The target is a restriction system protein, Mrr-like N-terminal domain-containing protein, from Chloroflexota; the sequence may cover just one domain.

Target sequence: MESYRFGCTPVSAYRKPLLRALMELGGSAHKNKVFDRVGAIMKDTLTEDDYQKNHEYPYSRRVRRGEHIQWRQNAAWQSHKMVEEGLLKSTSPKGVLEITEAGRLTFLEIMASNTSSPETEQP

Starting minibinder sequence: SIIEKVIDELQETQNIVIDILNEGDKLDKEEVKEILEEAAEEMKGNKSVSKKLKKLKKEVDNGMDPEQAMFKTAEELENAVEELKKILEELEQ

Computed backbone of the complex, before any changes:
Amino acid sequence: MESYRFGCTPVSAYRKPLLRALMELGGSAHKNKVFDRVGAIMKDTLTEDDYQKNHEYPYSRRVRRGEHIQWRQNAAWQSHKMVEEGLLKSTSPKGVLEITEAGRLTFLEIMASNTSSPETEQP
Amino acid sequence: SIIEKVIDELQETQNIVIDILNEGDKLDKEEVKEILEEAAEEMKGNKSVSKKLKKLKKEVDNGMDPEQAMFKTAEELENAVEELKKILEELEQ
Repeated sequence: MESYRFGCTPVSAYRKPLLRALMELGGSAHKNKVFDRVGAIMKDTLTEDDYQKNHEYPYSRRVRRGEHIQWRQNAAWQSHKMVEEGLLKSTSPKGVLEITEAGRLTFLEIMASNTSSPETEQP
Repeated sequence: SIIEKVIDELQETQNIVIDILNEGDKLDKEEVKEILEEAAEEMKGNKSVSKKLKKLKKEVDNGMDPEQAMFKTAEELENAVEELKKILEELEQ
């Protein structure tokens, strides 16, 4: 299904679920737990293309460990962008994602915006 | 289409780079230079991207942080994918 790149959830869509997952997990957690929670939050949003599996590649001295699911790679990429933005810490221990004060404020602003829209209809 | 195949190749390379970043292992200078050279070769269908990746390789050789270079690599690949997606959408009009 390589011809359906337009079917994947945009990388930017993982921003709010990543913040939400981190807030729910106490502000700091191993990335695998964060991504598991993100996947649960986005279960009804993820498309068939998001579940494409990437195969092992011998790239220079590195070999990818097992098969990686496309949506998890996209969520991980968004998490790296959030470190660059200052929403996640750059000094976290290996494999750990941590929300910054700026990330907490950004999440609260998002939640306040959503709750101040009482006419929100559910599909 | 040829554009879709180029997008596939860019995204496969991007996924490899992102996986390396996500592993969180310490990256040494020579390893990152090899990855950048291989990625630039995979990007032969996009000379602008290939040149930028080779420039990043030189910057690593000159002291750029290897992890920062990998992040910028993923950024350049993402930008190229998005540019090609816009072109493909225009062709559908």

All structures and binding effects described here are computed predictions, not measurements.

## Mutant 1: N15D/I20V/A74V/E78H

In the starting binder, Asn15 hydrogen-bonds to target Gln70 and Gln73, Ile20 rests against target Arg62, and Ala74 and Glu78 contact target Trp77. Glu78 also forms a salt bridge with target Lys81. Together, the substitutions are predicted to diminish binding sharply. The mutant has no reliable placement on the target, and no single substitution can be blamed.

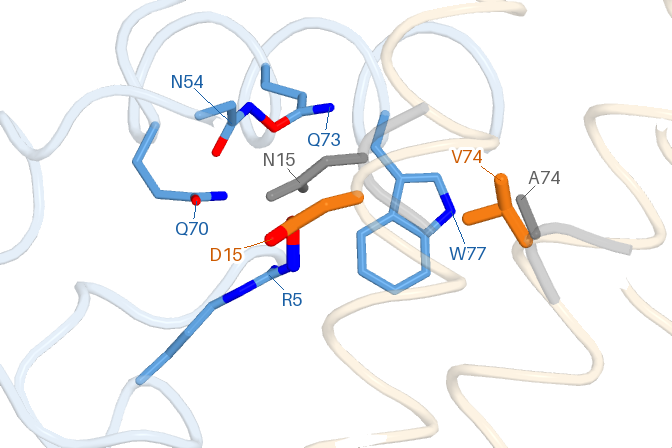
N15D and A74V near target Arg5, Gln70, Gln73 and Trp77, with old side chains gray, new ones orange and target residues blue. Each close-up shows one of several predicted models, with close polar atoms joined by dashes; the text follows the consensus of the predictions, so the two can differ.

## Mutant 2: E78S

This substitution changes only binder Glu78, which hydrogen-bonds to target Trp77 and pairs with target Lys81. The modelled interaction gets much weaker. Ser78 holds no lasting contact, and binder Asp8 loses its salt bridge to target Arg5. Serine probably lacks both the reach and the charge needed here.

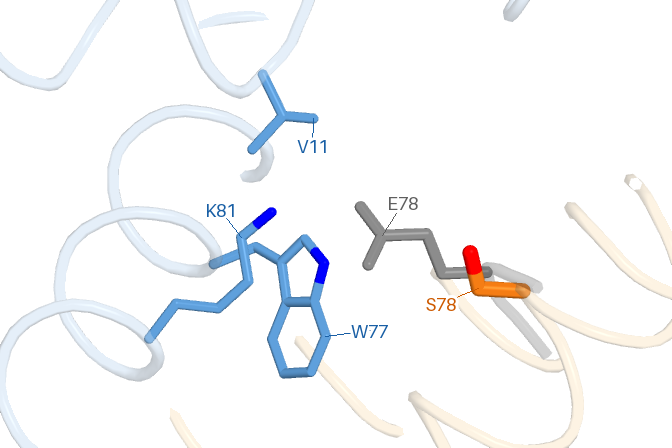
E78S with target Val11, Trp77 and Lys81.

## Mutant 3: I18T/E42Y/A74G/E76H

Binder Ile18 and Ala74 lie against target Trp77, while binder Glu42 and Glu76 have no stable partners. The mutant ranks higher and becomes the parent sequence.

Thr18 contacts target Gln73, Ala76 and Trp77, and Tyr42 meets target Tyr59. Gly74 only grazes Trp77, and His76 remains unengaged. Binder Thr13 gains a hydrogen bond to Tyr59, and binder Gln14 reaches Trp77. Smaller residues may let the helices settle around the tryptophan while Tyr42 adds aromatic packing, but the contributions cannot be separated.

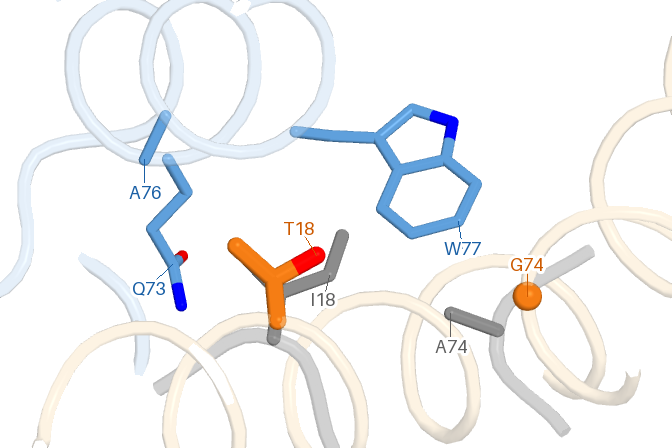
I18T and A74G with target Gln73, Ala76 and Trp77.

## Mutant 4: D8Q/E12K/N22Y/E38T

In the parent sequence, Asp8 pairs with target Arg5, Glu12 touches target Tyr57, Asn22 hydrogen-bonds to target Lys31, and Glu38 lies against target Tyr59. By the model, this mutant is far less likely to bind. The binder shifts, with Tyr22 reaching target Phe35, Arg72 and Ala76. Thr38 stays on Tyr59, but Gln8 and Lys12 disengage. Added bulk or the loss of negative charge near a basic surface could be responsible.

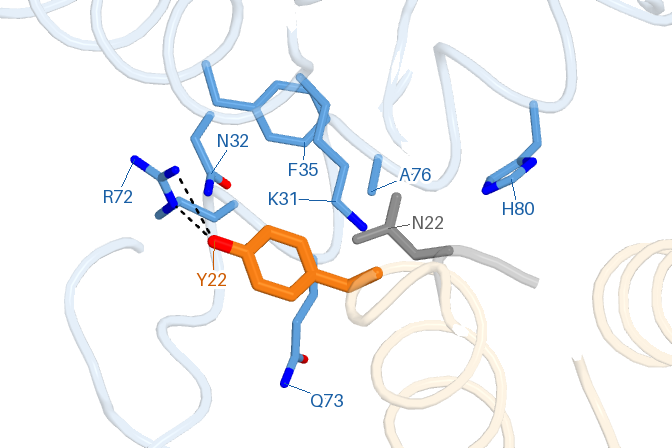
N22Y with target Lys31, Phe35, Arg72 and Ala76.

## Mutant 5: D19Y

Binder Asp19 forms a salt bridge with target Arg64 and a hydrogen bond with target Gln73. Tyrosine leaves predicted binding essentially unchanged, and the parent sequence is kept. Tyr19 lies against target Val63 and His68, so new packing may offset the lost polar contacts.

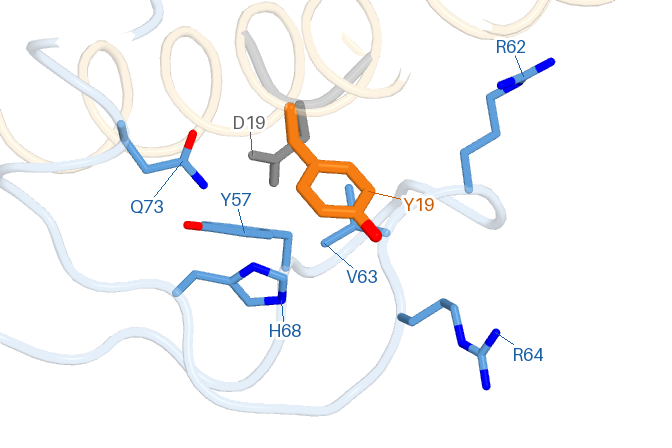
D19Y with target Val63, Arg64, His68 and Gln73.

## Mutant 6: I7T/E12L/D19N/E78K

Binder Ile7 touches target Phe6, and binder Glu12 touches target Tyr57. Binder Asp19 and Glu78 pair with target Arg64 and Lys81, respectively. The combination is expected to hurt binding severely, and no dependable complex emerges. Placing a lysine opposite Lys81 is a plausible cause, though it is not tested alone.

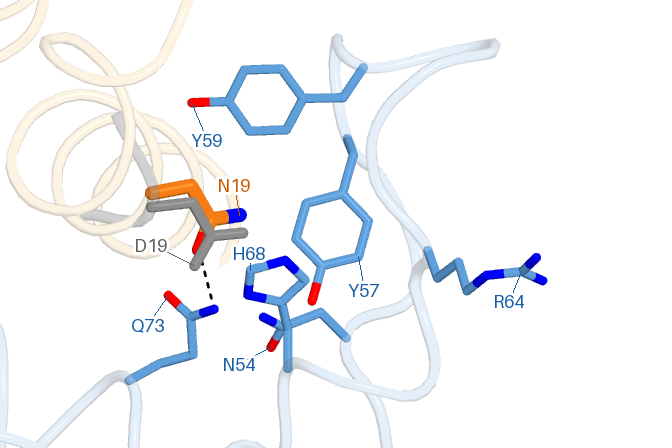
D19N with target Tyr57, Arg64 and Gln73.

## Mutant 7: E4Q/I7E/L21Y/E34R

Binder Glu4 and Ile7 contact target Phe6, Leu21 rests on target His80, and Glu34 pairs with target Arg61. This mutant ranks far lower. The binder moves, with Glu7 hydrogen-bonding to target Ser3 and Tyr4, and Gln4 only brushing Tyr4. Tyr21 stays on His80, while Arg34 has no partner. Repulsion from Arg61 may contribute, as may the loss of the hydrogen bond from binder Asn15 to target Gln70.

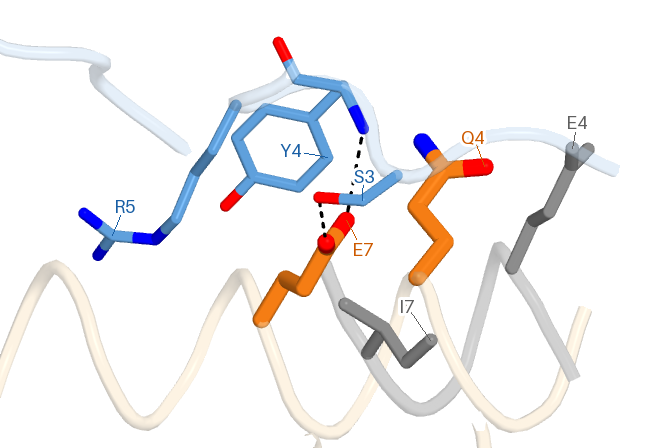
I7E and E4Q with target Ser3, Tyr4 and Arg5, the old binder overlaid on the new pose.

## Mutant 8: T13L/N15D/G74V/E78H

Binder Thr13 hydrogen-bonds to target Tyr59, and Asn15 to target Tyr57 and Gln70. Binder Gly74 grazes target Trp77, while Glu78 engages both Trp77 and Lys81. The modelled interaction becomes far weaker, with no trustworthy pose. Mutant 1 also carries Asp15, Val74 and His78, which suggests that the problem lies among these shared residues.

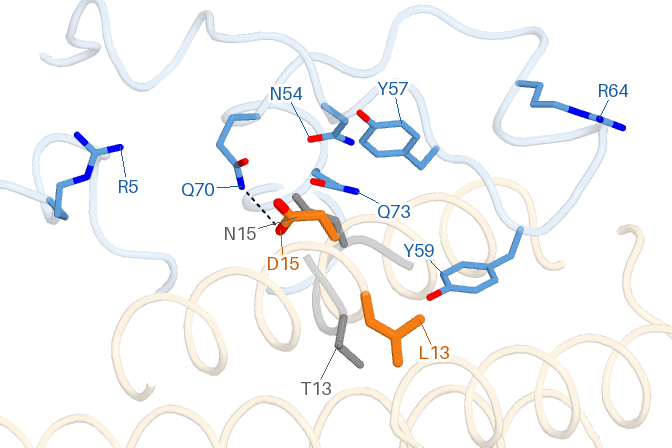
N15D and T13L with target Tyr57, Tyr59, Gln70 and Gln73.

## Mutant 9: N15D/T18I/A40L/L88K

Binder Asn15 contacts target Tyr57, Gln70 and Gln73, and Thr18 contacts target Gln73, Ala76 and Trp77. Binder Leu88 rests on target Phe6, while Ala40 has no steady partner. The set is predicted to diminish binding.

Asp15 gains a salt bridge with target Arg5 but loses Gln70, Ile18 loses Ala76, and neither Leu40 nor Lys88 engages the target. Any of the lost contacts could matter. The complex still forms in the model, so Asp15 alone is unlikely to explain mutants 1 and 8.

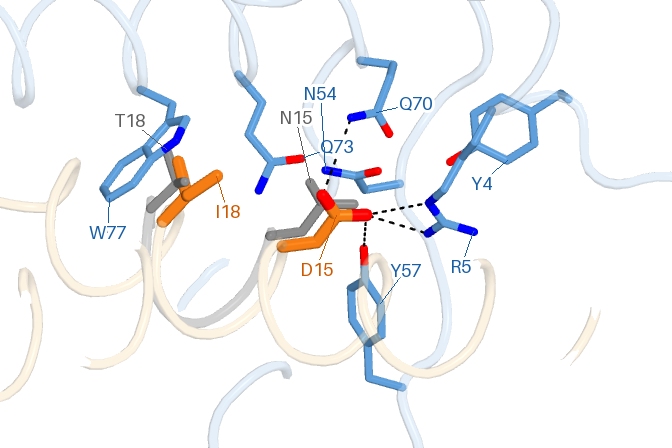
N15D and T18I with target Arg5, Tyr57, Gln70, Gln73 and Trp77.

## Mutant 10: K85M

Binder Lys85 hydrogen-bonds to the backbone of target Arg5 and lies against target Phe6. The mutant ranks level with the parent sequence, which is retained. Met85 keeps only the Phe6 contact, suggesting that a long aliphatic chain suffices here.

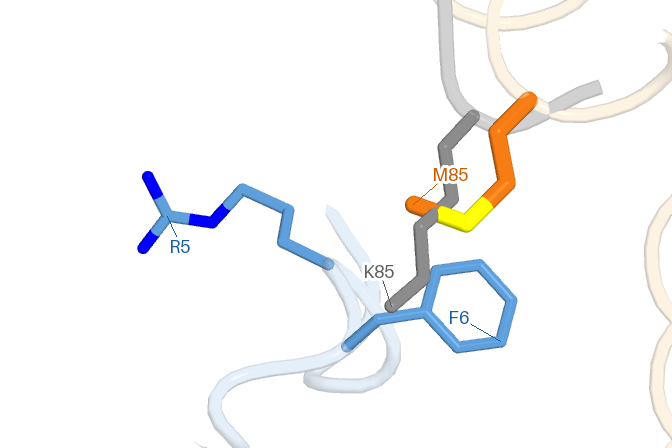
K85M with target Arg5 and Phe6.

## Mutant 11: I16T

Binder Ile16 sits against target Tyr57 and Tyr59. Threonine is expected neither to help nor to hurt, and is not adopted. Thr16 keeps Tyr59 and hydrogen-bonds to the Tyr57 backbone, while salt bridges to target Arg5 and Arg64 disappear. The gains and losses appear to balance.

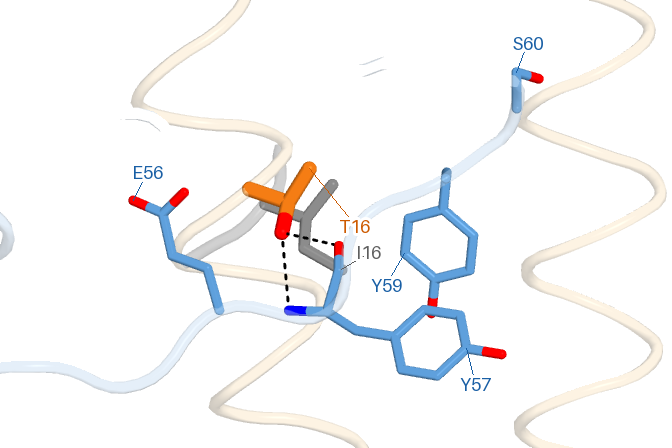
I16T with target Tyr57 and Tyr59.

## Mutant 12: E78H

Binder Glu78, the partner of target Trp77 and Lys81, is replaced on its own by histidine. The model makes this mutant much less likely to bind. His78 lies against target Val11 and Trp77 but forms neither the hydrogen bond nor the salt bridge. Packing apparently cannot replace the carboxylate, and this substitution could by itself account for the low ranks of mutants 1 and 8.

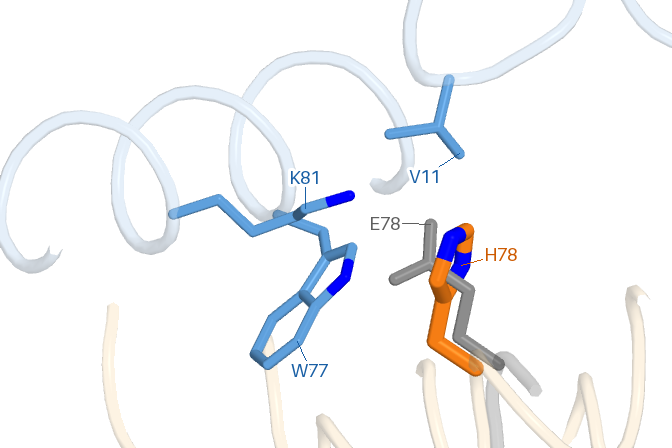
E78H with target Val11, Trp77 and Lys81.

## Mutant 13: E12D

Binder Glu12 rests against target Tyr57. Shortening it leaves the modelled interaction about as strong, so the parent sequence stands. Asp12 pairs with target Arg5 and touches target Pro58, while binder Asp19 loses its bridge to target Arg64. One ion pair may simply stand in for another.

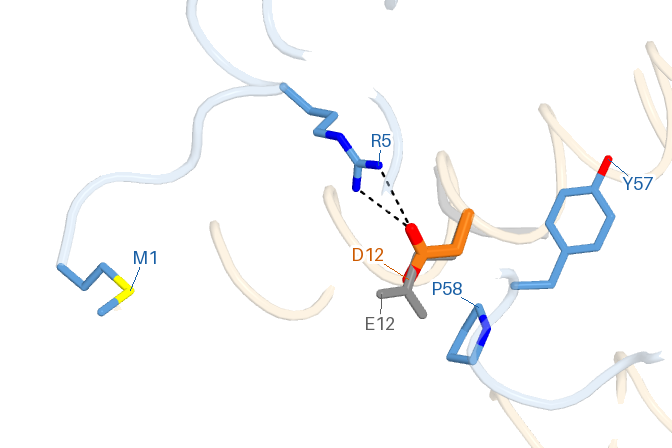
E12D with target Arg5, Tyr57 and Pro58.

## Mutant 14: N22D

Binder Asn22 touches and hydrogen-bonds to target Lys31. Aspartate is predicted to boost binding, and this mutant becomes the parent sequence.

Asp22 hydrogen-bonds to target His80 instead. Binder Leu21 gains contact with target Trp77 and binder Asn15 regains a backbone hydrogen bond with target Gln73, although the bridge from binder Asp8 to target Arg5 is lost. Asn22 also reaches His80 in mutants 9 and 13 without an overall gain, so the benefit may come from a charged acceptor suiting this basic neighborhood.

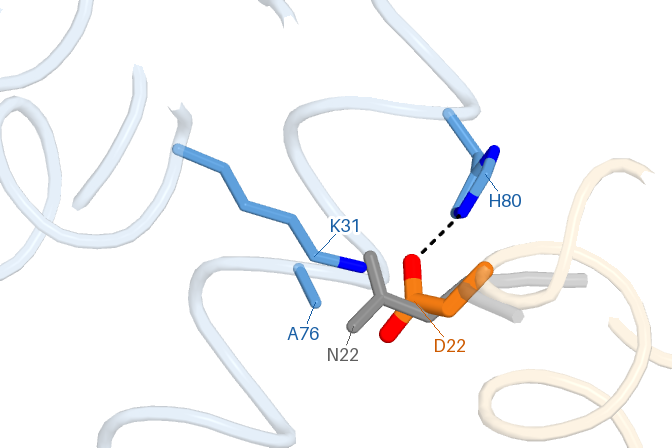
N22D with target Lys31, Ala76 and His80.

## Mutant 15: I7Q/F71Y/E78Q/E89N

Binder Phe71 lies against target Trp77, Lys81 and Glu84, and Glu78 bonds to Trp77 and Lys81. Binder Glu89 brushes target Phe6, and Ile7 now has no stable contact. The mutant ranks far below the parent sequence and cannot be placed with confidence. Glutamine preserves the shape of Glu78 but not its charge, a likely cause, although the other substitutions may contribute.

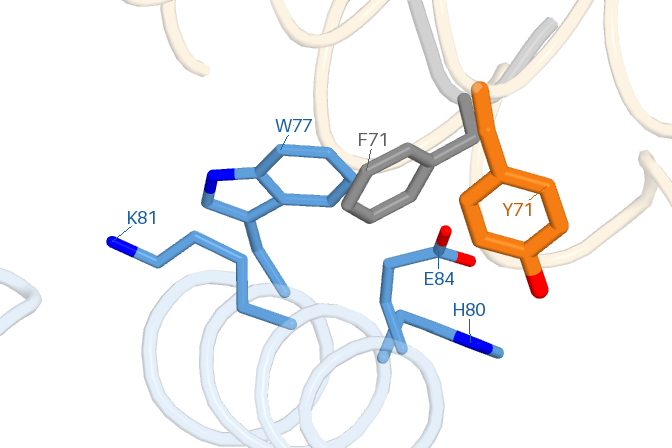
F71Y with target Trp77, His80, Lys81 and Glu84, the mutant overlaid on the earlier design's pose.

## Mutant 16: E38R

Binder Glu38 contacts target Tyr59 and forms a salt bridge with target Arg61. Reversing its charge is expected to hurt binding. Arg38 stays on Tyr59 and hydrogen-bonds to the backbone of target Pro58 and Tyr59, but the bridge is gone, and binder Glu12 and Tyr42 lose Pro58. The new bonds probably do not compensate for a positive charge beside Arg61.

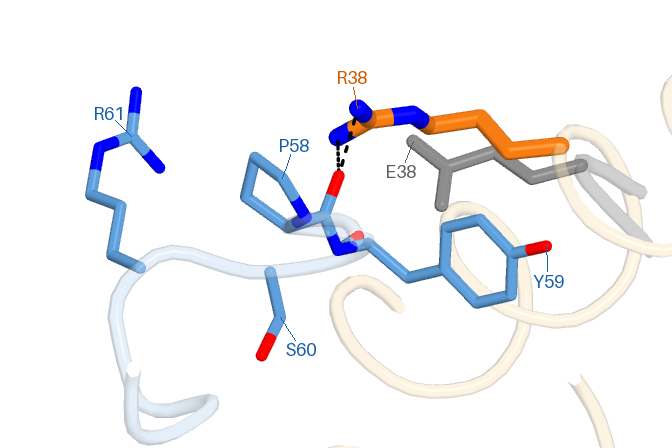
E38R with target Pro58, Tyr59 and Arg61.

## Mutant 17: E4K/T13S/D25K/E92N

Binder Thr13 hydrogen-bonds to target Tyr59, and Asp25 pairs with target Lys94. Binder Glu92 grazes target Phe6, while Glu4 has no lasting contact. By the model, the mutant is about as likely to bind, and it is not carried forward. Ser13 preserves the hydrogen bond and Lys4 reaches target Ser3 and Phe6, whereas Lys25 and Asn92 are unengaged. The Lys94 bridge seems dispensable, or else is offset by the new contacts.

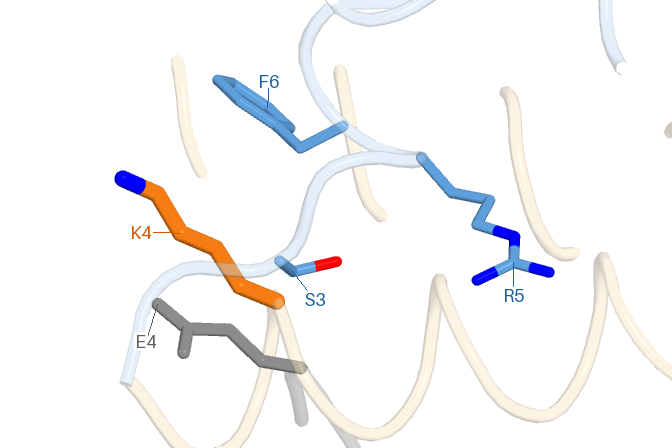
E4K with target Ser3, Arg5 and Phe6.

## Mutant 18: E38M/E75T/E78F/E89Q

Binder Glu38 and Glu78 pair with target Arg61 and Lys81, respectively, and Glu78 also hydrogen-bonds to target Trp77. Binder Glu75 lightly touches Trp77, and Glu89 lightly touches target Phe6. The modelled interaction weakens greatly. Met38 disengages, Thr75 and Gln89 stay marginal, and Phe78 lies against target Val11 and Trp77, much as His78 does. The lost salt bridges are the likeliest explanation.

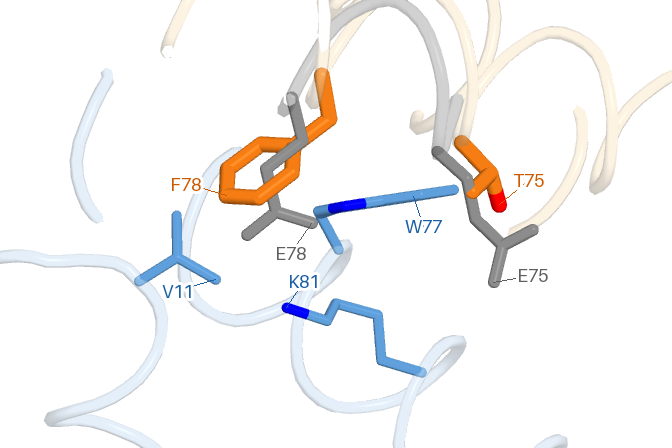
E78F and E75T with target Val11, Trp77 and Lys81.

## Final design and target preferences

The best design is mutant 14, which carries I18T/N22D/E42Y/A74G/E76H. It ranks far above the starting binder, and its interface is predicted with confidence.

Final sequence: SIIEKVIDELQETQNIVTDILDEGDKLDKEEVKEILEEAAEYMKGNKSVSKKLKKLKKEVDNGMDPEQAMFKTGEHLENAVEELKKILEELEQ

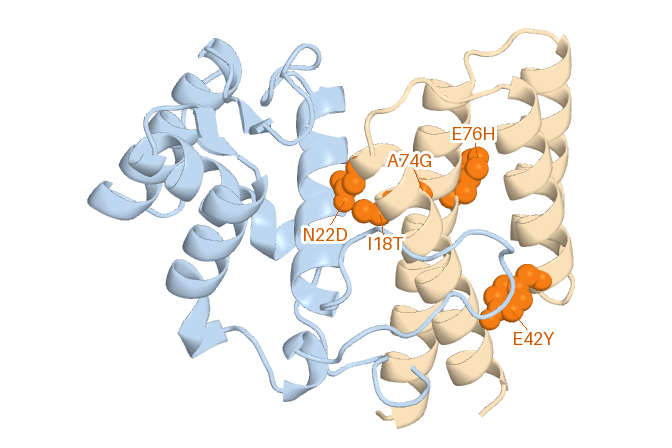
The final complex, with the target pale blue, the binder pale orange and side chains that differ from the start shown as orange spheres.

Above all, the predictions favor glutamate at binder position 78, hydrogen-bonded to target Trp77 and paired with target Lys81. Serine and histidine each greatly diminish predicted binding, and every combination with lysine, glutamine or phenylalanine there also ranks far lower. Binder Gln14, Thr18, Leu21 and Phe71 surround Trp77, and Asn15 bonds to target Gln70 and Gln73. Small residues at binder positions 18 and 74, with tyrosine at 42 against target Pro58 and Tyr59, are favored as part of a group rather than individually.

Acidic side chains are also preferred at binder position 22, facing target His80, and at 38, facing target Arg61. Binder Glu23, Glu31 and Glu34 add salt bridges to target Arg62 and Arg61, though none is tested alone. There is more latitude elsewhere in the binder: position 12 accepts either acid, 16 isoleucine or threonine, 19 aspartate or tyrosine, and 85 lysine or methionine. The predictions argue most clearly against removing the carboxylate at binder position 78, even in exchange for aromatic packing, and against a positive charge at position 38.